# Design review of a nanobody against a CheW-like protein

The target was a CheW-like domain-containing protein from Pseudomonadota.

Target sequence: MAKRSSLREFQQNLARRLAEASTADRRGLLGFQAGSESWLIDLTEAGEIMPPPPLSIVPLTRSWFRGLANVRGALYGVVDLAQFHGEAAITPSGRARLLLIGARLGIHCALLVSHSLGLRSADDFEVDVGEEDRPWVAQRLRDAQGQLWLQVDVTKLLASPQFLDAGLE

Starting nanobody, numbered sequentially along the chain: QVQLQESGGGLVQAGGSLRLSCAGSGRTSSIFGMAWFRQAPGKEREFVSSIFWGIGITVYRDSVKGRFTIARDNAANAVYLQMNSLKPEDTAVYYCAALGSDTKVYYWGQGTQVTVSS

A model of the two together, with the target as the first chain:
Amino acid sequence: MAKRSSLREFQQNLARRLAEASTADRRGLLGFQAGSESWLIDLTEAGEIMPPPPLSIVPLTRSWFRGLANVRGALYGVVDLAQFHGEAAITPSGRARLLLIGARLGIHCALLVSHSLGLRSADDFEVDVGEEDRPWVAQRLRDAQGQLWLQVDVTKLLASPQFLDAGLE
Amino acid sequence: QVQLQESGGGLVQAGGSLRLSCAGSGRTSSIFGMAWFRQAPGKEREFVSSIFWGIGITVYRDSVKGRFTIARDNAANAVYLQMNSLKPEDTAVYYCAALGSDTKVYYWGQGTQVTVSS
């Protein structure tokens, strides 16, 4: 009787702690620069961030599709996020990074970004009421310094016609 | 040490549909994607379509875009090419090809004939 009550209380507390940890993780954001724009991604949608490895070119693809990266035996399609939005191609410099995305969707995609801007909390932002025509921008946010940040919706990005038509220009 | 076997070729009337399949056997863990090529009599082998594992992007030759669809059959460790709205100029031997992580062809299948009649 008493041991079963204690075990039940332990299991309930453990389930609550796991739910709270999962909720806290969902409020975490990773910031990154892509060309002229500052972006945010929910940590639950972000995979590894890493220096860009050498890329293998896929012929007959758009210029913003930079090729394939082999990351520990898995291939990722590399999209230059600045170039995808019509800006100049990101130079693979020491600050440039690959941000792996799409794992929850079963898709191996990586965003080539200009540099990391580090971890952020959703509580550090206020919603910006400006207009946004891109479906893969989940929301526009402003920080305490007034800087505009764009939160990416990974599911909408990877499902967009513009992204899916990476073949031949 | 990979062997590729195409199937699904045949004779079809113009405007019809055909589905090609390519199954790989052997050390398939060294394959990172598949492509389809075709060769008509007296012509050079030409690229048709490609797909790489786990990547949501497919590539098509312009003349087949919108008519052909490449997809992976994960259960069979195979790739298929769905060919719709077929034209006589699609008549060729179709080859599947196994791609490495460097996007190069490492293995070729034996080919399957597709004939589109008027």

All structures and binding outcomes here are computed predictions, and none comes from an experiment.

Step 1. According to the model, mutating the binder's Gly54 to Arg and Ile55 to Phe likely diminished binding greatly. In the parent, these CDR2 residues met the target's strands: Gly54 made a backbone-to-backbone hydrogen bond with His108, and Ile55 lay against Leu75, Tyr76 and Gly77. The variant could not be placed reliably. Either larger side chain may have crowded the site, and both were dropped.

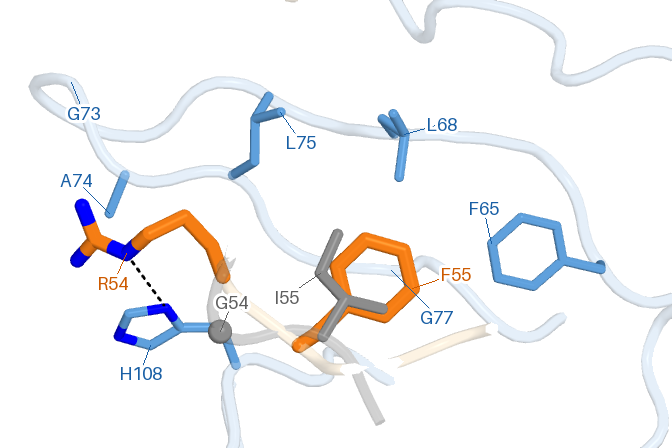
Binder Gly54 to Arg and Ile55 to Phe near target Leu75, Gly77 and His108, with old side chains gray, new ones orange and target residues blue. Only one of the repeated predictions is pictured each time, with dashes for its possible hydrogen bonds; a bond that most other predictions lack is treated as absent in the text.

Step 2. The Ile55 to Thr variant was predicted to perform better than the parent. Threonine stayed against the target's Leu75 and Tyr76 but gave up Gly77, while the binder's Ser101 lost its contact with Leu75. Those losses did not explain the gain, though a smaller, more polar side chain that was still branched may have fitted the strand more comfortably. Thr55 was carried forward.

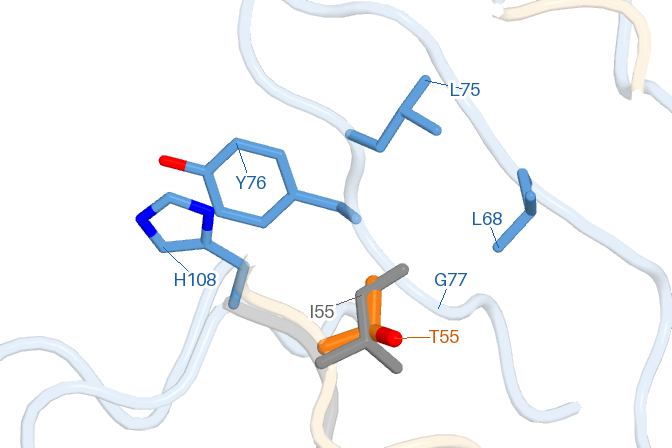
Binder Ile55 to Thr beside target Leu75, Tyr76 and Gly77.

Step 3. Ser101 to Val, in CDR3, amounted to a large downgrade in predicted binding. The serine's backbone had hydrogen-bonded to the target's Ser56, and with valine no dependable complex emerged. Valine kept the same backbone groups, so its branching or its lack of a hydroxyl may have unsettled the loop. Ser101 stayed.

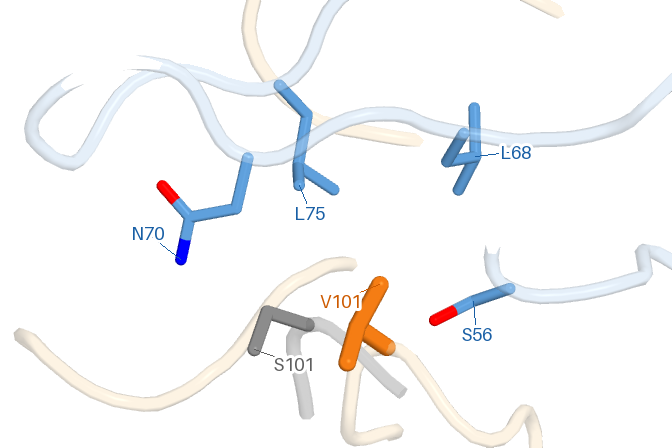
Binder Ser101 to Val, overlaid on the parent's pose near target Ser56, Asn70 and Leu75.

Step 4. The model indicated that Gly54 to Asn likely weakened binding sharply. Glycine had paired its backbone with that of the target's His108, whereas the variant found no convincing position on the target. Glycine can approach closely and adopt backbone angles that other residues resist, and either property may have mattered. The parent was kept.

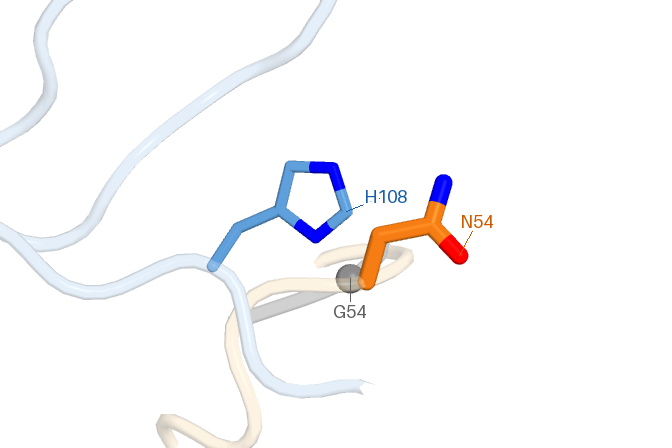
Binder Gly54 to Asn next to target His108.

Step 5. With Phe52 mutated to Met, the design fared far worse than the parent in the prediction. This CDR2 ring had rested on the target's Val58 and Leu68; with methionine, the binding mode became uncertain. Both residues are hydrophobic, so the patch probably favored a flat, rigid ring over a flexible chain. Methionine was discarded.

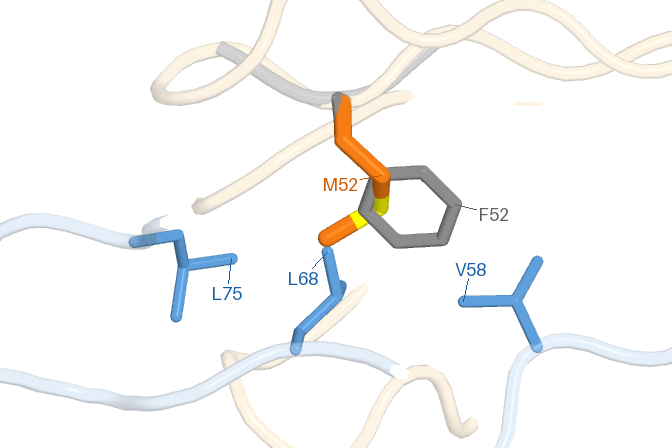
Binder Phe52 to Met, overlaid on the parent's pose by target Val58, Leu68 and Leu75.

Step 6. Ile57 to Leu, in the binder's CDR2, came out as an upgrade to predicted binding. Isoleucine had touched the target's Phe65, and leucine kept that contact while also reaching Val58. Moving the branch one carbon farther from the backbone apparently suited these hydrophobic loop residues. Leu57 joined Thr55 in the parent.

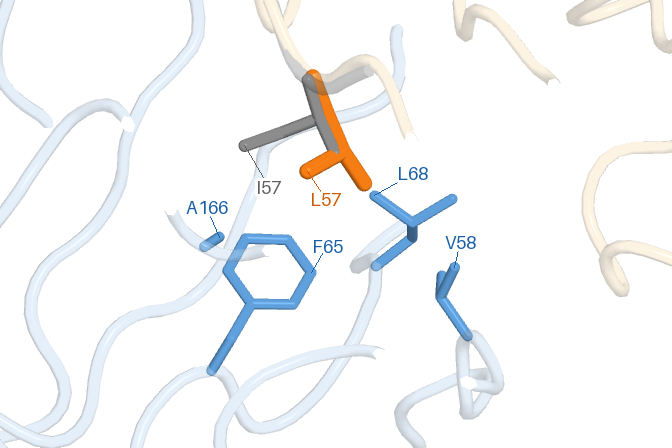
Binder Ile57 to Leu with target Val58 and Phe65.

Step 7. Going by the model, Phe52 to Tyr with Leu57 to Phe likely had little effect on binding. Tyr52 retained the contacts with the target's Val58 and Leu68. Phe57 kept the target's Phe65, left Val58, and reached Gly77, Val79, Cys109, Phe163 and Leu164. The binder's Thr58 formed backbone hydrogen bonds with the target's Leu164 and Ala166, while the binder's Val59 shifted from Leu60 to Gly167. The new contacts may simply have offset those surrendered, and the pair was not kept.

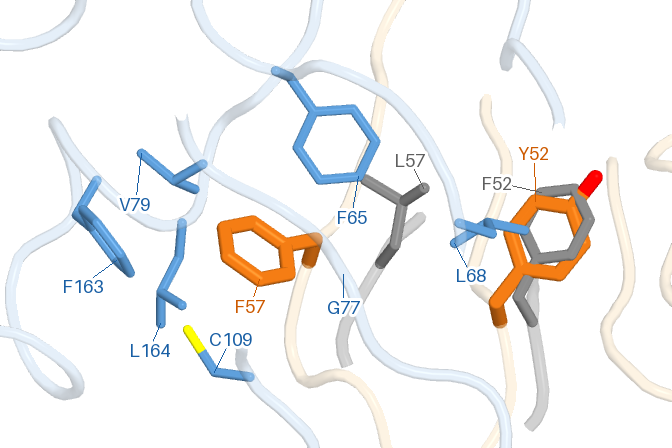
Binder Phe52 to Tyr and Leu57 to Phe among target Phe65, Leu68, Val79, Phe163 and Leu164.

Step 8. The Thr55 to Ile variant was predicted to perform far worse than the parent. Threonine had sat on the target's Leu75 and Tyr76, while the restored isoleucine lay on Tyr76, Gly77 and His108. The larger side chain may have strained the fit near His108, although the contacts alone did not account for so steep a drop. Thr55 remained.

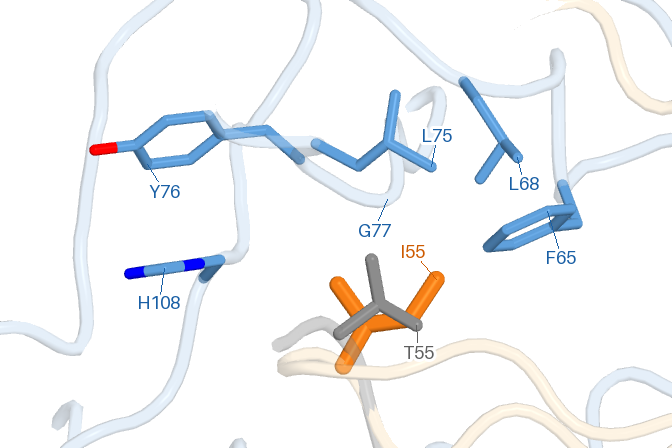
Binder Thr55 to Ile along target Leu75, Tyr76, Gly77 and His108.

Step 9. Thr55 to Ser with Val59 to Phe was a major downgrade to modelled binding. The parent's Thr55 had contacted the target's Leu75 and Tyr76, and its Val59 had covered Leu60, but the variant gave no trustworthy arrangement. Serine removed a methyl group and phenylalanine added considerable bulk. Their effects could not be separated, and neither was retained.

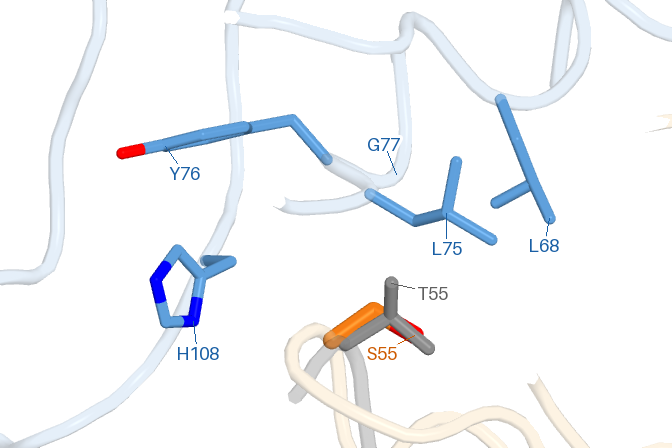
Binder Thr55 to Ser near target Leu75 and Tyr76.

Step 10. By the model's account, Asp102 to Leu likely reduced binding severely. This CDR3 aspartate had only grazed the target's Ser56, yet the variant could not be docked with any certainty. So light a contact did not explain the result; the charged side chain may instead have supported the loop's shape or its exposure to water. Asp102 stayed.

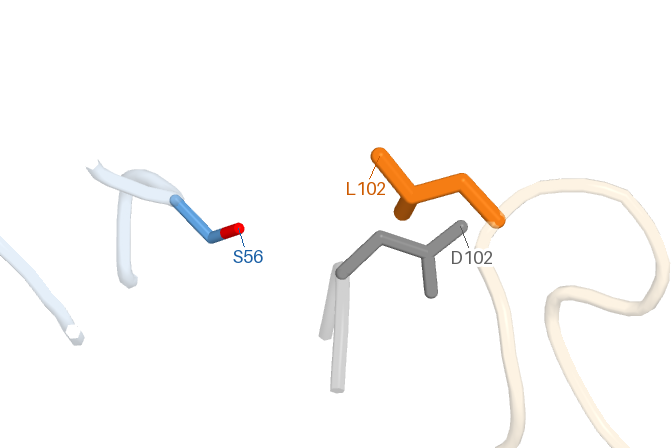
Binder Asp102 to Leu, overlaid on the parent's pose beside target Ser56.

Step 11. In the prediction, the Gly56 to Leu variant performed on par with the parent. This CDR2 glycine had made no consistent contact, whereas leucine reached the target's Ile107. The position evidently had room for a side chain, but the added hydrophobic contact brought no clear benefit. The parent was unchanged.

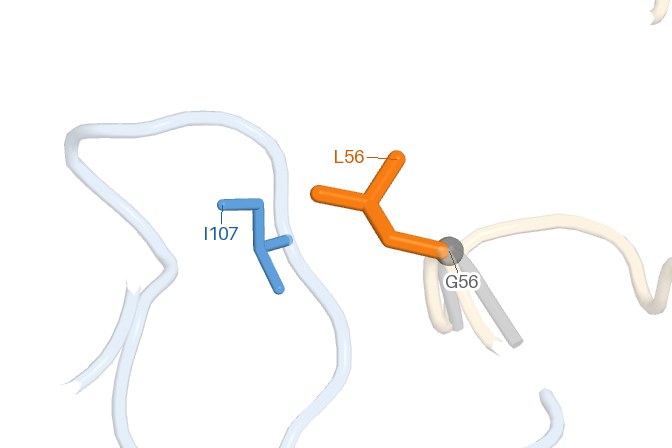
Binder Gly56 to Leu next to target Ile107.

Step 12. Gly54 to Ala proved a steep downgrade to predicted binding. The parent's backbone pairing with the target's His108 gave way to an ill-defined complex. Since even a methyl group was poorly tolerated, as asparagine had been, the position seemed to require glycine's small size or backbone freedom. Gly54 was retained.

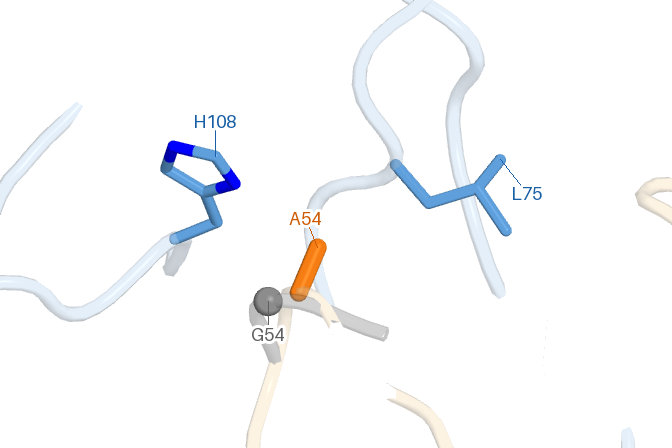
Binder Gly54 to Ala near target Leu75 and His108.

Step 13. The model suggested that Ser101 to Gly with Asp102 to Tyr likely diminished binding heavily. Ser101 had bonded through its backbone to the target's Ser56, which Asp102 had brushed, and the variant had no reliable placement. Neither mutation could be blamed individually, but the result agreed with steps 3 and 10 that this part of CDR3 was sensitive. Both were dropped.

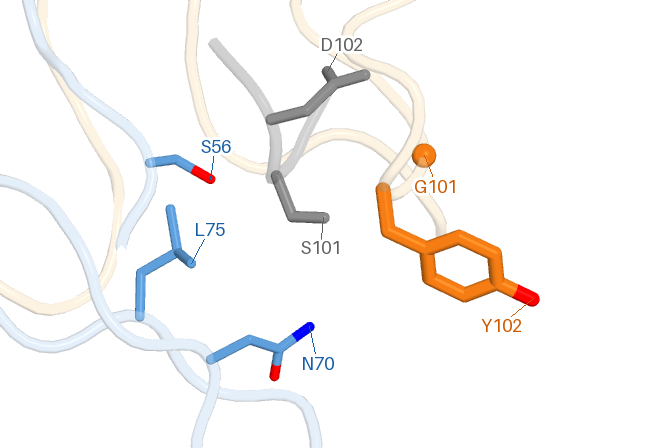
Binder Ser101 to Gly and Asp102 to Tyr, overlaid on the parent's pose near target Ser56 and Asn70.

Step 14. The Phe32 to Leu variant did far worse than the parent in modelled binding. The CDR1 ring had leaned on the target's Leu75, and without it the model could not settle on a complex. Leucine preserved the hydrophobic character but probably lacked the reach or flat face needed. Phe32 stayed.

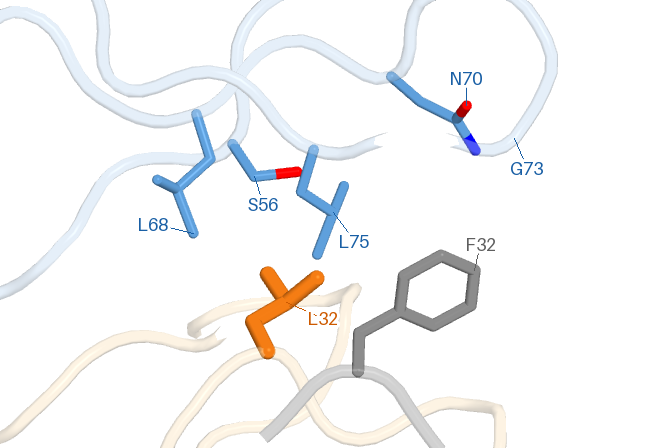
Binder Phe32 to Leu by target Gly73 and Leu75.

Step 15. Gly56 to Leu with Thr103 to Asn was an upgrade to predicted binding. Where glycine had lacked a steady partner, Leu56 met the target's Ile107 and the helical Leu164. In CDR3, Thr103 had contacted the target's Ser56 and hydrogen-bonded to its Ile57 backbone, whereas Asn103 only skimmed the target's Ile57, Val58 and Pro59. The binder's Ser101 lost its bond to the target's Ser56, but the binder's Phe32, Phe52 and Leu57 gained Gly73, Leu75 and Thr61, respectively. Leu56 alone had been neutral in step 11, so Asn103 appeared to contribute, by itself or through the combination, perhaps by letting the loops reseat. Both were carried forward.

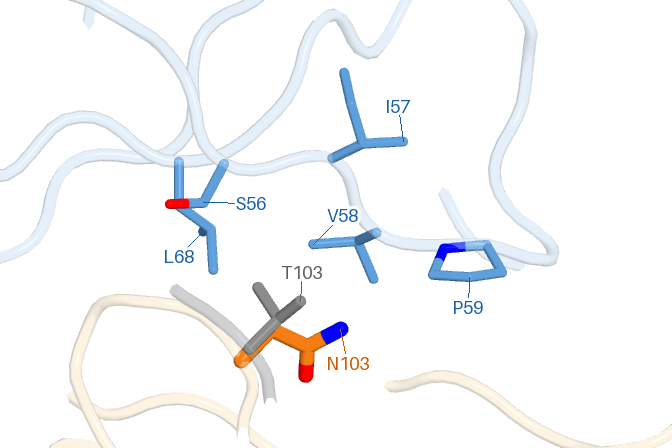
Binder Thr103 to Asn beside target Ser56, Ile57, Val58 and Pro59.

Step 16. According to the model, Phe52 to Tyr likely enhanced binding. In this parent, phenylalanine had contacted the target's Leu68 and Leu75; tyrosine held both and regained Val58. Its hydroxyl showed no hydrogen bond to the target, so better coverage of the hydrophobic patch was the likelier reason. The neutral result in step 7 had come with Phe57 and a different parent. Tyr52 was adopted.

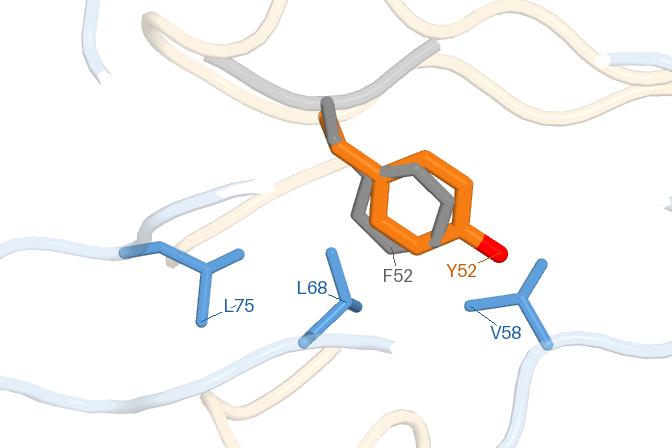
Binder Phe52 to Tyr against target Val58, Leu68 and Leu75.

Step 17. The Leu56 to Thr variant was predicted to perform about as well as the parent. Threonine preserved the contacts with the target's Ile107 and Leu164, although the binder's Thr55 lost touch with Leu75. A smaller, partly polar side chain therefore seemed adequate here. Leu56 was left in place.

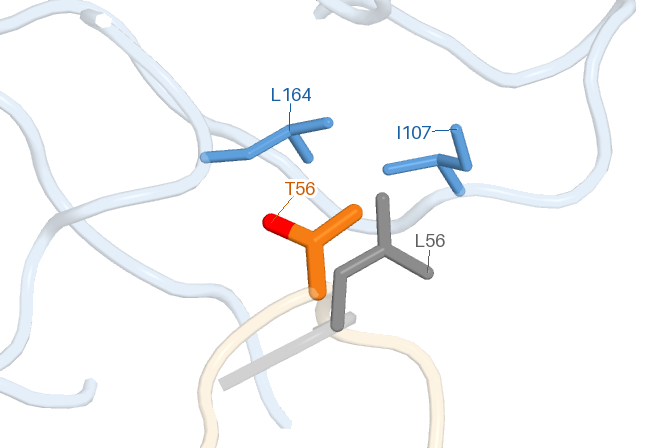
Binder Leu56 to Thr with target Ile107 and Leu164.

Step 18. Phe32 to Leu with Tyr52 to Trp was a severe downgrade to expected binding. The parent's Phe32 had covered the target's Gly73 and Leu75, and Tyr52 had spanned Val58, Leu68 and Leu75, but the variant yielded no credible complex. Leu32 alone had been damaging in step 14 and could have explained the loss, leaving tryptophan's effect unresolved. Neither was kept.

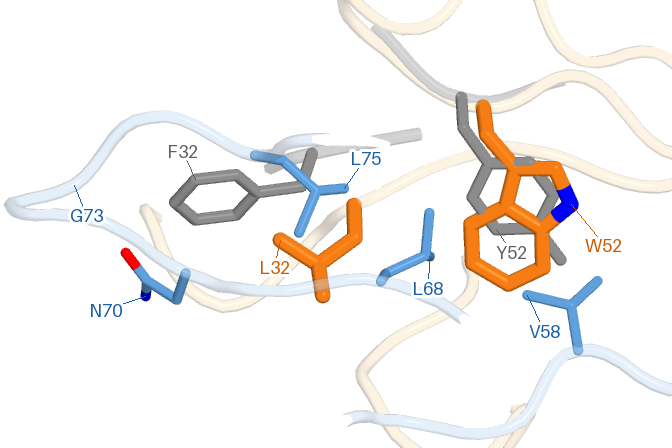
Binder Phe32 to Leu and Tyr52 to Trp near target Val58, Leu68, Gly73 and Leu75.

The best design was the one from step 16, carrying Phe52 to Tyr, Ile55 to Thr, Gly56 to Leu, Ile57 to Leu and Thr103 to Asn. It was predicted to bind far better than the starting nanobody, with a confidently modelled interface.

Final sequence: QVQLQESGGGLVQAGGSLRLSCAGSGRTSSIFGMAWFRQAPGKEREFVSSIYWGTLLTVYRDSVKGRFTIARDNAANAVYLQMNSLKPEDTAVYYCAALGSDNKVYYWGQGTQVTVSS

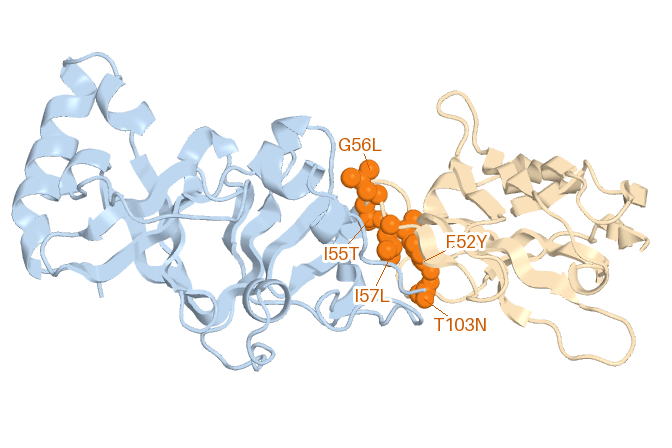
The final complex, with the target pale blue, the binder pale orange and side chains that differ from the start shown as orange spheres.

For this target, the predictions favored a largely hydrophobic interface led by CDR2. The target's Val58, Leu68 and Leu75 suited aromatic rings, with the binder's Tyr52 spanning that patch and Phe32 covering Gly73 and Leu75. Binder position 54 called for glycine, pairing with the His108 backbone, and position 55 for threonine, lying along the target's Leu75 to Gly77. Leucine at binder position 57 fitted the target's Val58, Thr61 and Phe65, while position 56 accepted leucine or threonine against Ile107 and Leu164. The binder's Val59 and framework Phe47 covered the target's Leu60.

Polar residues completed the final model. The binder's Ser101 hydrogen-bonded to the target's Asn70, Asn103 to the Ile57 backbone, and framework Lys65 to the backbone of Gly167 and Leu168. The predictions argued against adding a side chain at binder position 54, restoring isoleucine at 55, removing the ring at 32 or 52, or putting hydrophobic residues in place of Ser101 or Asp102. They favored modest refinements of fit, and extra contacts did not reliably improve predicted binding.